The target is the transcription regulator AsnC/Lrp ligand binding domain-containing protein from the Terrabacteria group.

Target sequence: MRATSRGPDSSPPNSLAMAEAAYLLIALDRSTPMAVAREVRKVPGVVDAHVTMGDFDVIALVEHVETKGFPTVAAAVQRIEGVSKVVTCVVVNP

Starting minibinder: MISIIPVSKEEIKKYFPEEVAEKAEKIAEEAAEEYGVTEVVFYKLKLPEGEDPDTRYLLAVYKDPDGDIQATAIKYKR

The predicted pose of the binder on its target:
């Protein structure tokens, strides 16, 4: 099978493309979102974290997670006291 | 403060770029085909003041049959 499949031609731009990114949507079981955001920012791979409104309380941006992937970062965030749920939204282009 | 605001499929089709709406529809179709899921919830991510004003996200979130949450963030430019 030498023909390339019609699969995705999803190559990144040939410039300095970085590793994948994801947003973590973080729900808390108690009202300490500012403190949790600060702890989330300390997790390796988390670029930044912010308090949010709506169905979630904190959102975090994760980048440069090359080896272990997003589940490892999400698990570390889940271990933070007060965190009840972490949803990983992998960033894609249309 | 960042807001994560629900949006309907009708709003997506009407107010979002066509390629973003097509991607959102494909995600919903794949969730139905692969997992039998009929409910995918969409959110727009409203960035705080001072962020890149041209970059936007449409989030797609659903619960798979095992009860785990699956989600994708579609990045696009306004």
């Amino acid at each position: 099978m030498r023909a390339t499949s019609r699969g995705p031609d999803s190559s990144p731009p040939n410039s300095l493309a970085m590793a994948e990114a994801a947003y973590l949507l973080i729900a808390l079981d108690r009202s300490t979102p500012m403190a949790v955001a600060r702890e989330v920012r300390k997790v390796p791979g988390v670029v930044d974290a912010h308090v949010t409104m709506g169905d979630f309380d904190v959102i975090a941006l994760v980048e440069h997670v090359e080896t272990k992937g997003f589940p490892t970062v999400a698990a570390a965030v889940q271990r933070i006291e007060g965190v009840s749920k972490v949803v990983t939204c992998v960033v894609v282009n249309p | 403060m960042i807001s994560i605001i629900p949006v309907s499929k009708e709003e997506i089709k009407k107010y979002f770029p066509e390629e973003v709406a097509e991607k959102a529809e494909k995600i919903a179709e794949e969730a139905a085909e692969e997992y039998g899921v009929t409910e995918v919830v969409f959110y727009k991510l409203k960035l705080p003041e001072g962020e890149d004003p041209d970059t936007r996200y449409l989030l797609a979130v659903y619960k798979d049959p095992d009860g785990d949450i699956q989600a994708t963030a579609i990045k696009y430019k306004r």

All structures, and the effect of every substitution, are inferred from computational predictions rather than measured.

Problem 1. Do Y57N and K75R leave the binder better or worse at binding than the starting design?

Solution. Worse, by prediction. In binder strand 3, Asn57 keeps the tyrosine's hydrogen bond to target Tyr23 but no longer reaches target Val91. In strand 4, Arg75 repeats the lysine's contacts. This step cannot separate the two effects.

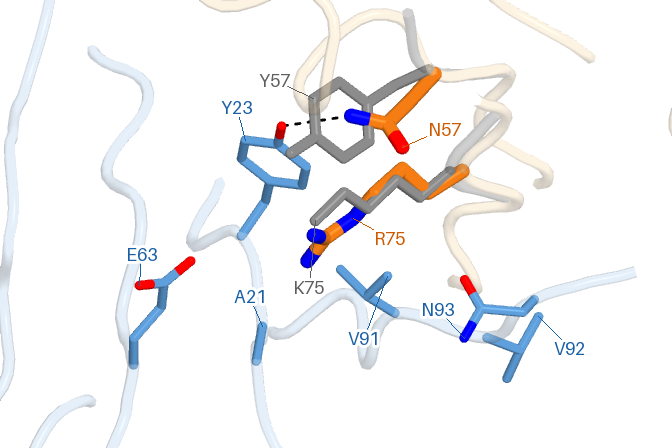
Y57N and K75R near target Tyr23, Val91 and Val92, with the old binder overlaid on the new pose, old side chains gray, new ones orange and target residues blue. The close-ups each come from a single predicted structure, whose polar contacts are dashed; the discussion ignores those that don't recur across predictions.

Problem 2. A quick check on L59Y with A73R: gain, loss or wash?

Solution. A large predicted loss, with no reliable placement of the binder. Originally, Leu59 rests against target Leu25, while Ala73 meets target Cys89 and Val91 and pairs its backbone with Val90 and Val92. Either larger side chain may crowd the interface.

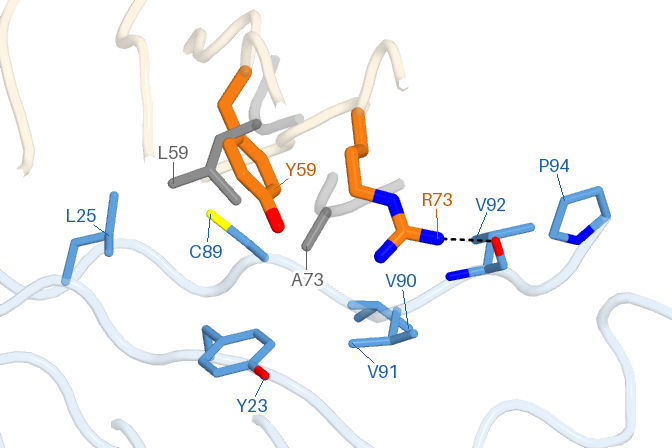
L59Y and A73R near target Leu25, Cys89 and Val91.

Problem 3. Would the binder bind better or worse after A73L and K75F?

Solution. Far worse, the prediction suggests, and the bound arrangement becomes uncertain. Binder Ala73 and Lys75 both touch target Val91 and hydrogen-bond to that strand's backbone, so added bulk plausibly obstructs the pairing.

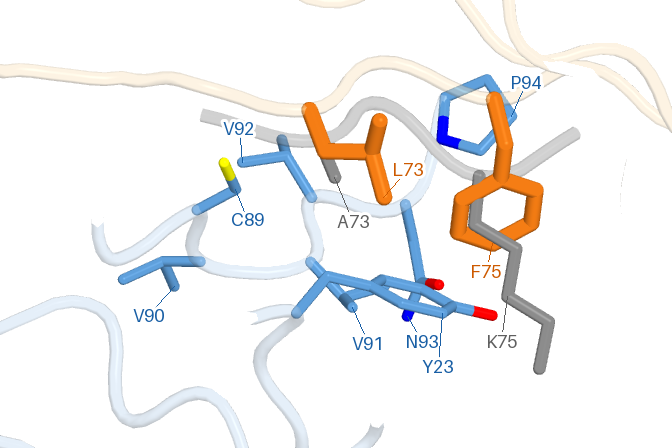
A73L and K75F beside target Val90, Val91 and Val92.

Problem 4. In terms of binding, is E19D an improvement or a regression?

Solution. A predicted improvement, and it becomes the current lead. In binder helix 2, the shorter aspartate keeps the negative charge and lies against target Pro94 as glutamate does. The contacts do not explain the gain.

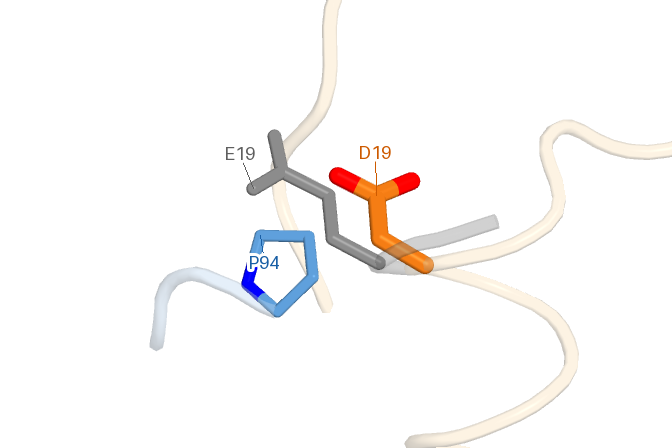
E19D beside target Pro94.

Problem 5. Do I4Q and K75Y leave binding better or worse than in the current lead?

Solution. Far worse, as modelled. In binder strand 1, Gln4 trades isoleucine's packing on target Thr52 for hydrogen bonds to Thr52 and the backbone of target Phe56. Tyr75 loses the lysine's contact with target Val91, and binder Ile2, Tyr43 and Met-free strand 2 also lose packing. The new polar bonds apparently cannot compensate.

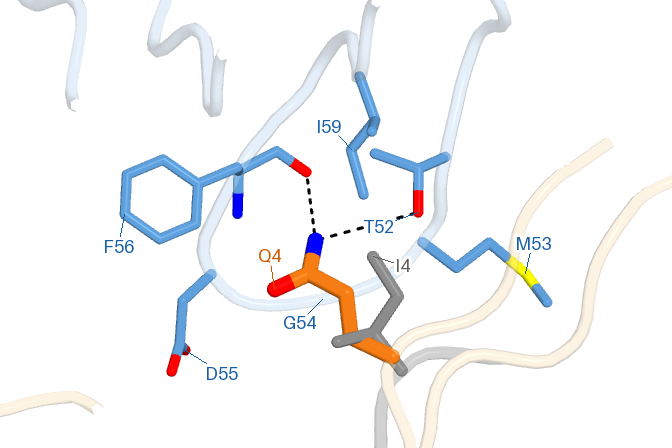
I4Q near target Thr52, Phe56 and Ile59, with the old binder overlaid on the new pose.

Problem 6. Is K75R alone a gain, a loss or a wash?

Solution. A computed loss. Like lysine, arginine touches target Val91 and bonds through its backbone to target Val92, but binder Val61 parts from target Val87. Preserving the charge seems insufficient, though the local contacts do not show why.

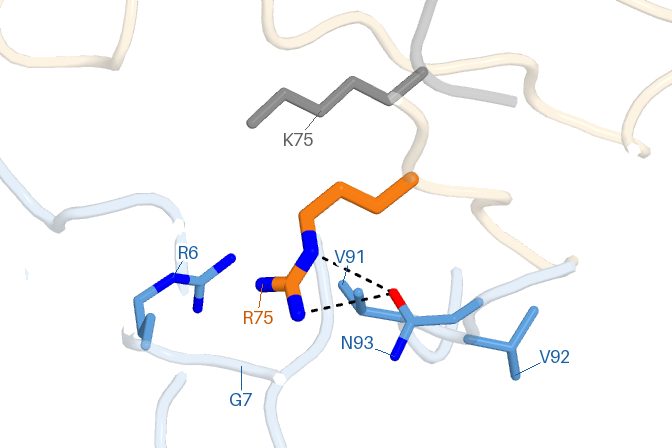
K75R near target Val91, Val92 and Asn93.

Problem 7. Would binding be better or worse after T72E?

Solution. It is expected to be far worse, and no dependable complex emerges. Thr72, in binder strand 4, lies against target Val92. Glutamate probably suits this spot poorly, bringing charge to a nonpolar neighbor and lacking the beta-branching that favors strands.

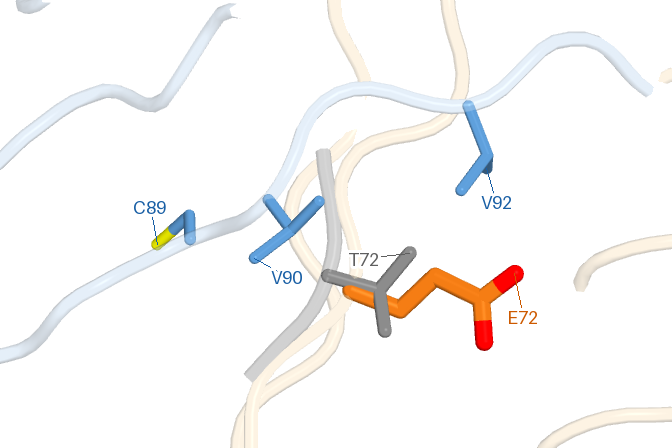
T72E near target Val90 and Val92, with the variant overlaid on the earlier pose.

Problem 8. Is I4L an improvement or a regression over the current lead?

Solution. A large predicted regression. Binder Ile4 nestles among target Thr52, Phe56 and Ile59 and shares a backbone hydrogen bond with Met53. Leucine only grazes Phe56, and binder Tyr43 and Val61 lose packing too. The two side chains are isomers, so shape appears to matter beyond hydrophobicity.

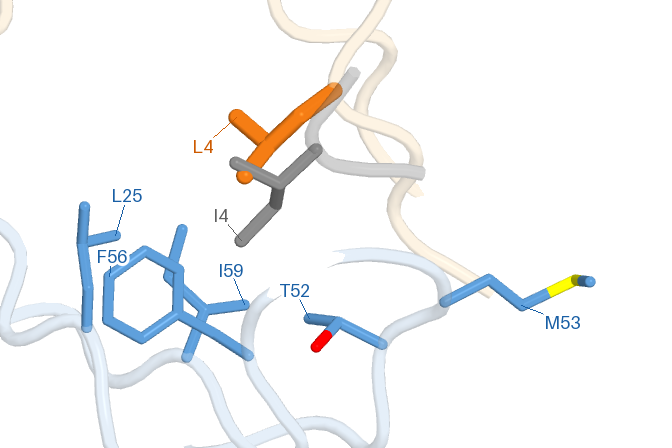
I4L near target Thr52, Met53, Phe56 and Ile59.

Problem 9. Does T72V leave the binder binding better or worse?

Solution. Neither; predicted binding is about equal, and the current lead keeps Thr72. Valine has nearly the same branched shape and also rests on target Val92, which suggests that threonine's hydroxyl is dispensable.

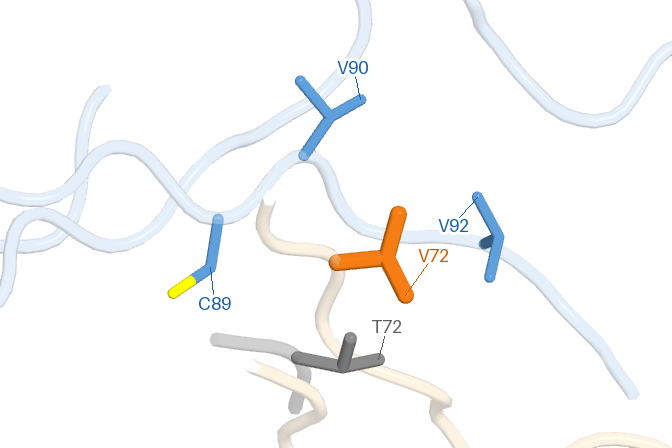
T72V near target Cys89, Val90 and Val92.

Problem 10. A quick check on L47I with T72S: gain, loss or wash?

Solution. A large modelled loss. Binder loop residue 47 now only brushes target Tyr23, and Ser72 gives up target Val92. The binder shifts, separating its Ile4 from target Ile59 and its Asp19 and Val20 from target Pro94. Losing threonine's methyl group could contribute, but so could reshaping the loop side chain.

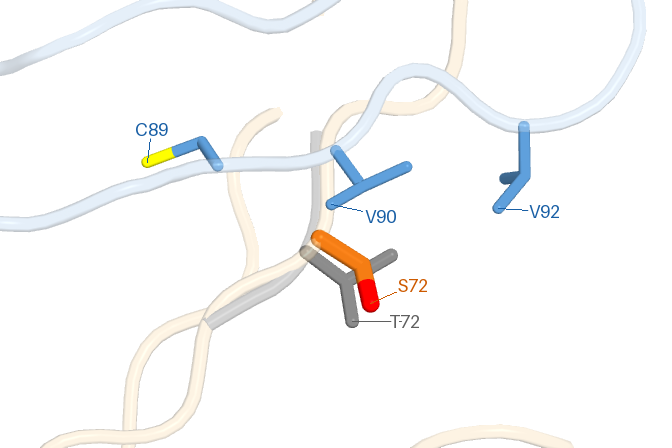
T72S near target Cys89, Val90 and Val92.

Problem 11. Would the binder bind better or worse after L45M and A71G?

Solution. Far better, by prediction, and both join E19D in the current lead. In binder strand 2, Met45 keeps leucine's contact with target Ile59 and also reaches target Tyr23. In strand 4, Gly71 exchanges alanine's packing on target Cys89 for backbone hydrogen bonds with target Thr88 and Val90.

Binder Ile2 gains a backbone bond to target Val51, and binder Tyr76 meets target Pro94, although some packing disappears elsewhere. Removing a methyl group may let the strands pair further while flexible methionine fills space, but neither substitution is tested alone.

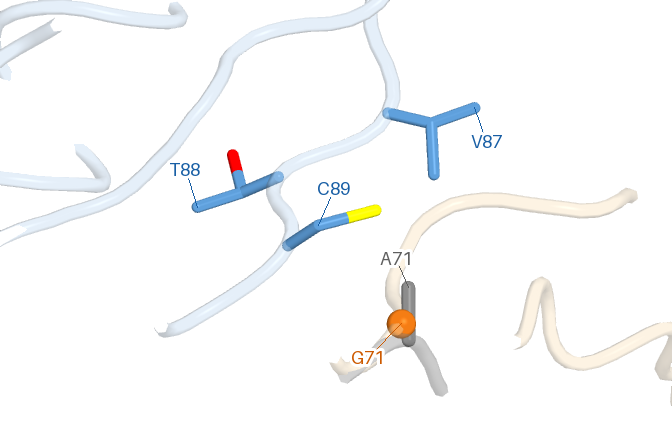
A71G beside target Val87, Thr88 and Cys89.

Problem 12. In terms of binding, is V20I an improvement or a regression?

Solution. A predicted regression. Residue 20, in binder helix 2, still touches target Pro94, but binder Asp19 and Tyr76 no longer do. The extra carbon may displace these neighbors from the proline.

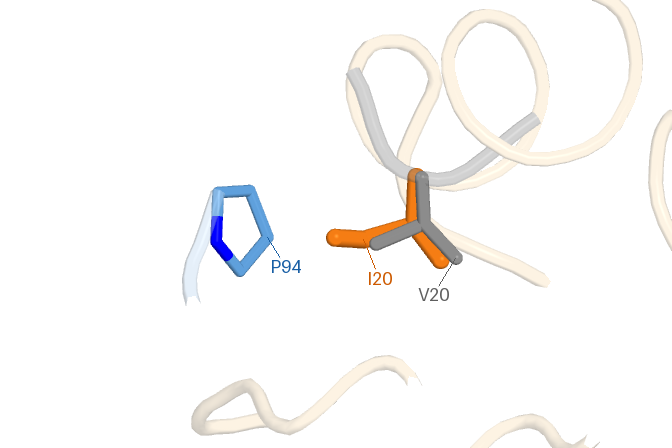
V20I beside target Pro94.

Problem 13. Does D19E leave binding better or worse than in the current lead?

Solution. Neither; computed binding looks similar, so Asp19 stays. Both acids contact target Pro94. This step reverses E19D without a clear cost, so aspartate's earlier advantage may depend on the surrounding design.

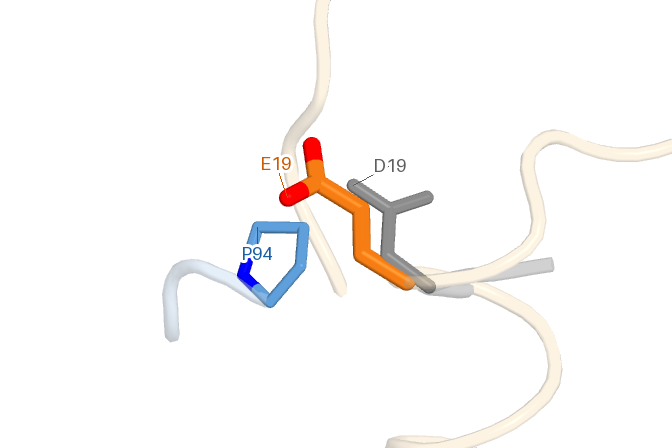
D19E beside target Pro94.

Problem 14. Is Y57A a gain, a loss or a wash?

Solution. A predicted loss. Binder Tyr57 both packs against and hydrogen-bonds to target Tyr23, whereas alanine makes no lasting contact. Binder Ala73 now touches that target tyrosine, but apparently cannot replace the missing ring and hydroxyl.

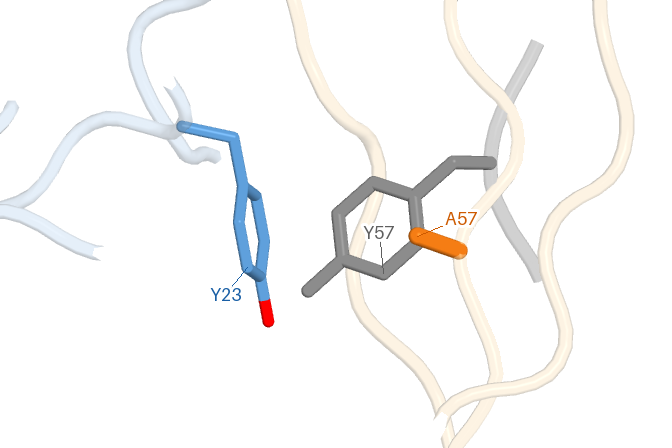
Y57A beside target Tyr23.

Problem 15. Would binding be better or worse after A73L alone?

Solution. Far worse, as modelled. Leucine keeps the backbone bonds to target Val90 and Val92 and adds contact with target Tyr23. However, binder Tyr57 loses its hydrogen bond to that tyrosine, and binder Ile2 loses its bond to target Val51. The larger side chain seems to gain packing at its neighbors' expense.

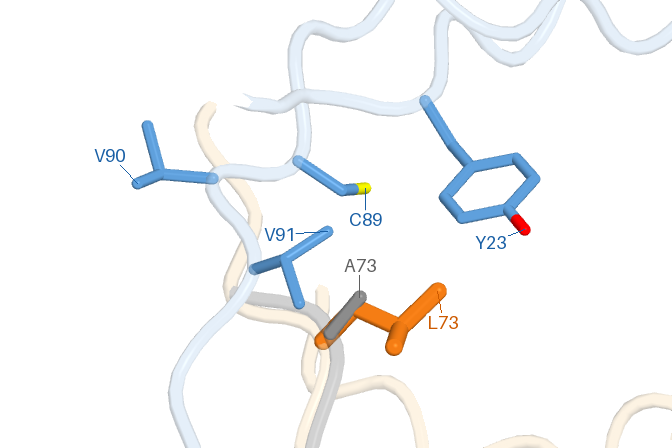
A73L near target Tyr23, Cys89 and Val91.

Problem 16. Is P6N with I74F an improvement or a regression?

Solution. A computed regression. Binder residue 6, in strand 1, only skims target Asp55 in either form. In strand 4, Phe74 keeps target Pro94 and adds Val92, yet binder Met1, Ile2 and Asp19 each lose an interaction. Either the ring's bulk or the loss of proline's rigidity could be responsible.

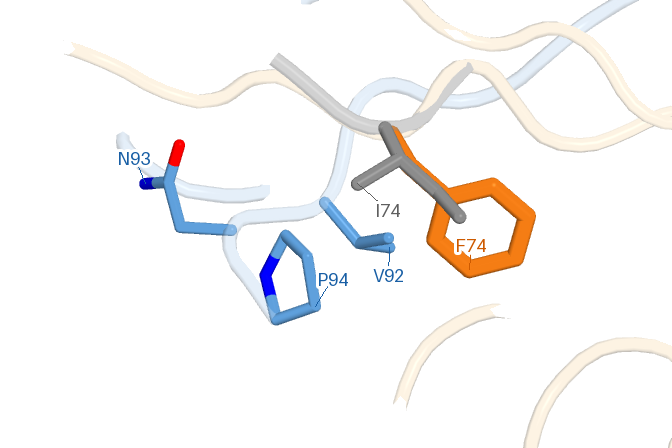
I74F near target Val92, Asn93 and Pro94.

Problem 17. Do G71E and A73V leave the binder binding better or worse?

Solution. Far worse, by prediction. Glu71 lies along target Val87, Thr88 and Cys89, bonding its side chain to the Thr88 backbone, while Val73 touches target Cys89 and Val91. Both positions lose their backbone-to-backbone hydrogen bonds, suggesting that the larger side chains hold the strands apart.

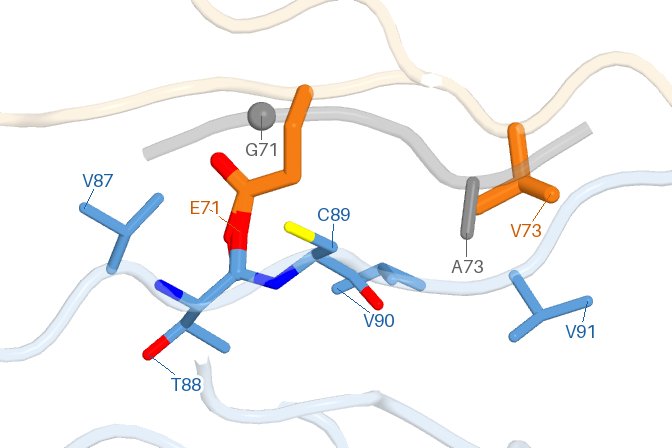
G71E and A73V along target Val87 through Val91.

Problem 18. A quick check on D68I with G71Y: gain, loss or wash?

Solution. A large predicted loss, leaving the binder's position unresolved. In the current lead, loop residue Asp68 hardly reaches target Lys85 and Val87, while Gly71 pairs with target Thr88 and Val90. A ring at that close approach is the likelier problem, though D68I may contribute.

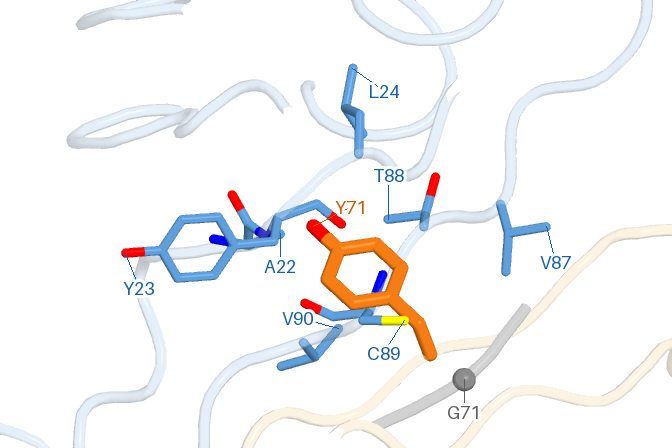
G71Y near target Thr88, Cys89 and Val90, with the variant overlaid on the earlier pose.

The best design overall comes from step 11 and carries E19D, L45M and A71G. It is predicted to bind far better than the starting design, with a confidently modelled interface.

Final sequence: MISIIPVSKEEIKKYFPEDVAEKAEKIAEEAAEEYGVTEVVFYKMKLPEGEDPDTRYLLAVYKDPDGDIQGTAIKYKR

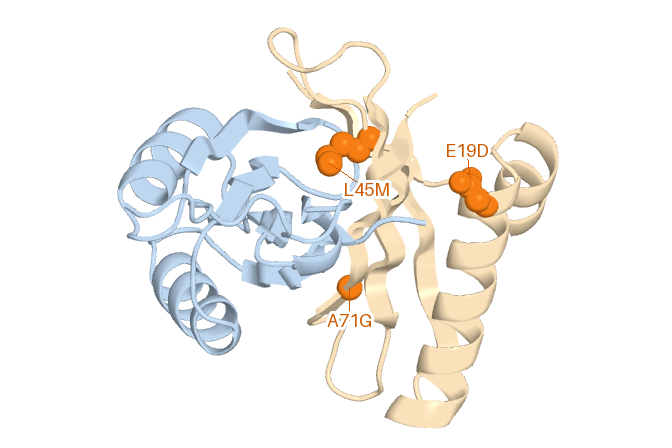
The final complex, with the target pale blue, the binder pale orange and the changes E19D, L45M and A71G as orange spheres.

The predictions favor a binder that pairs backbones with two stretches of this target: binder Gly71, Ala73 and Lys75 with target Thr88, Val90 and Val92, and binder Ile2 and Ile4 with target Val51 and Met53. They favor very small side chains at binder positions 71 and 73, beta-branched threonine or valine at 72, lysine over arginine at 75, and isoleucine over leucine at 4.

Around these strands, the preferred design places Met45, introduced together with Gly71, against target Tyr23 and Ile59, a hydrogen-bonding Tyr57 against target Tyr23, and Leu59 against target Leu25. Near target Pro94, valine is favored at binder position 20, and either acid serves at 19 in the final setting.

The predictions discourage bulk at binder positions 71 and 73, glutamate at 72 and truncation of Tyr57. Added side-chain contacts tend to fare poorly when they come at the cost of backbone pairing or established packing nearby.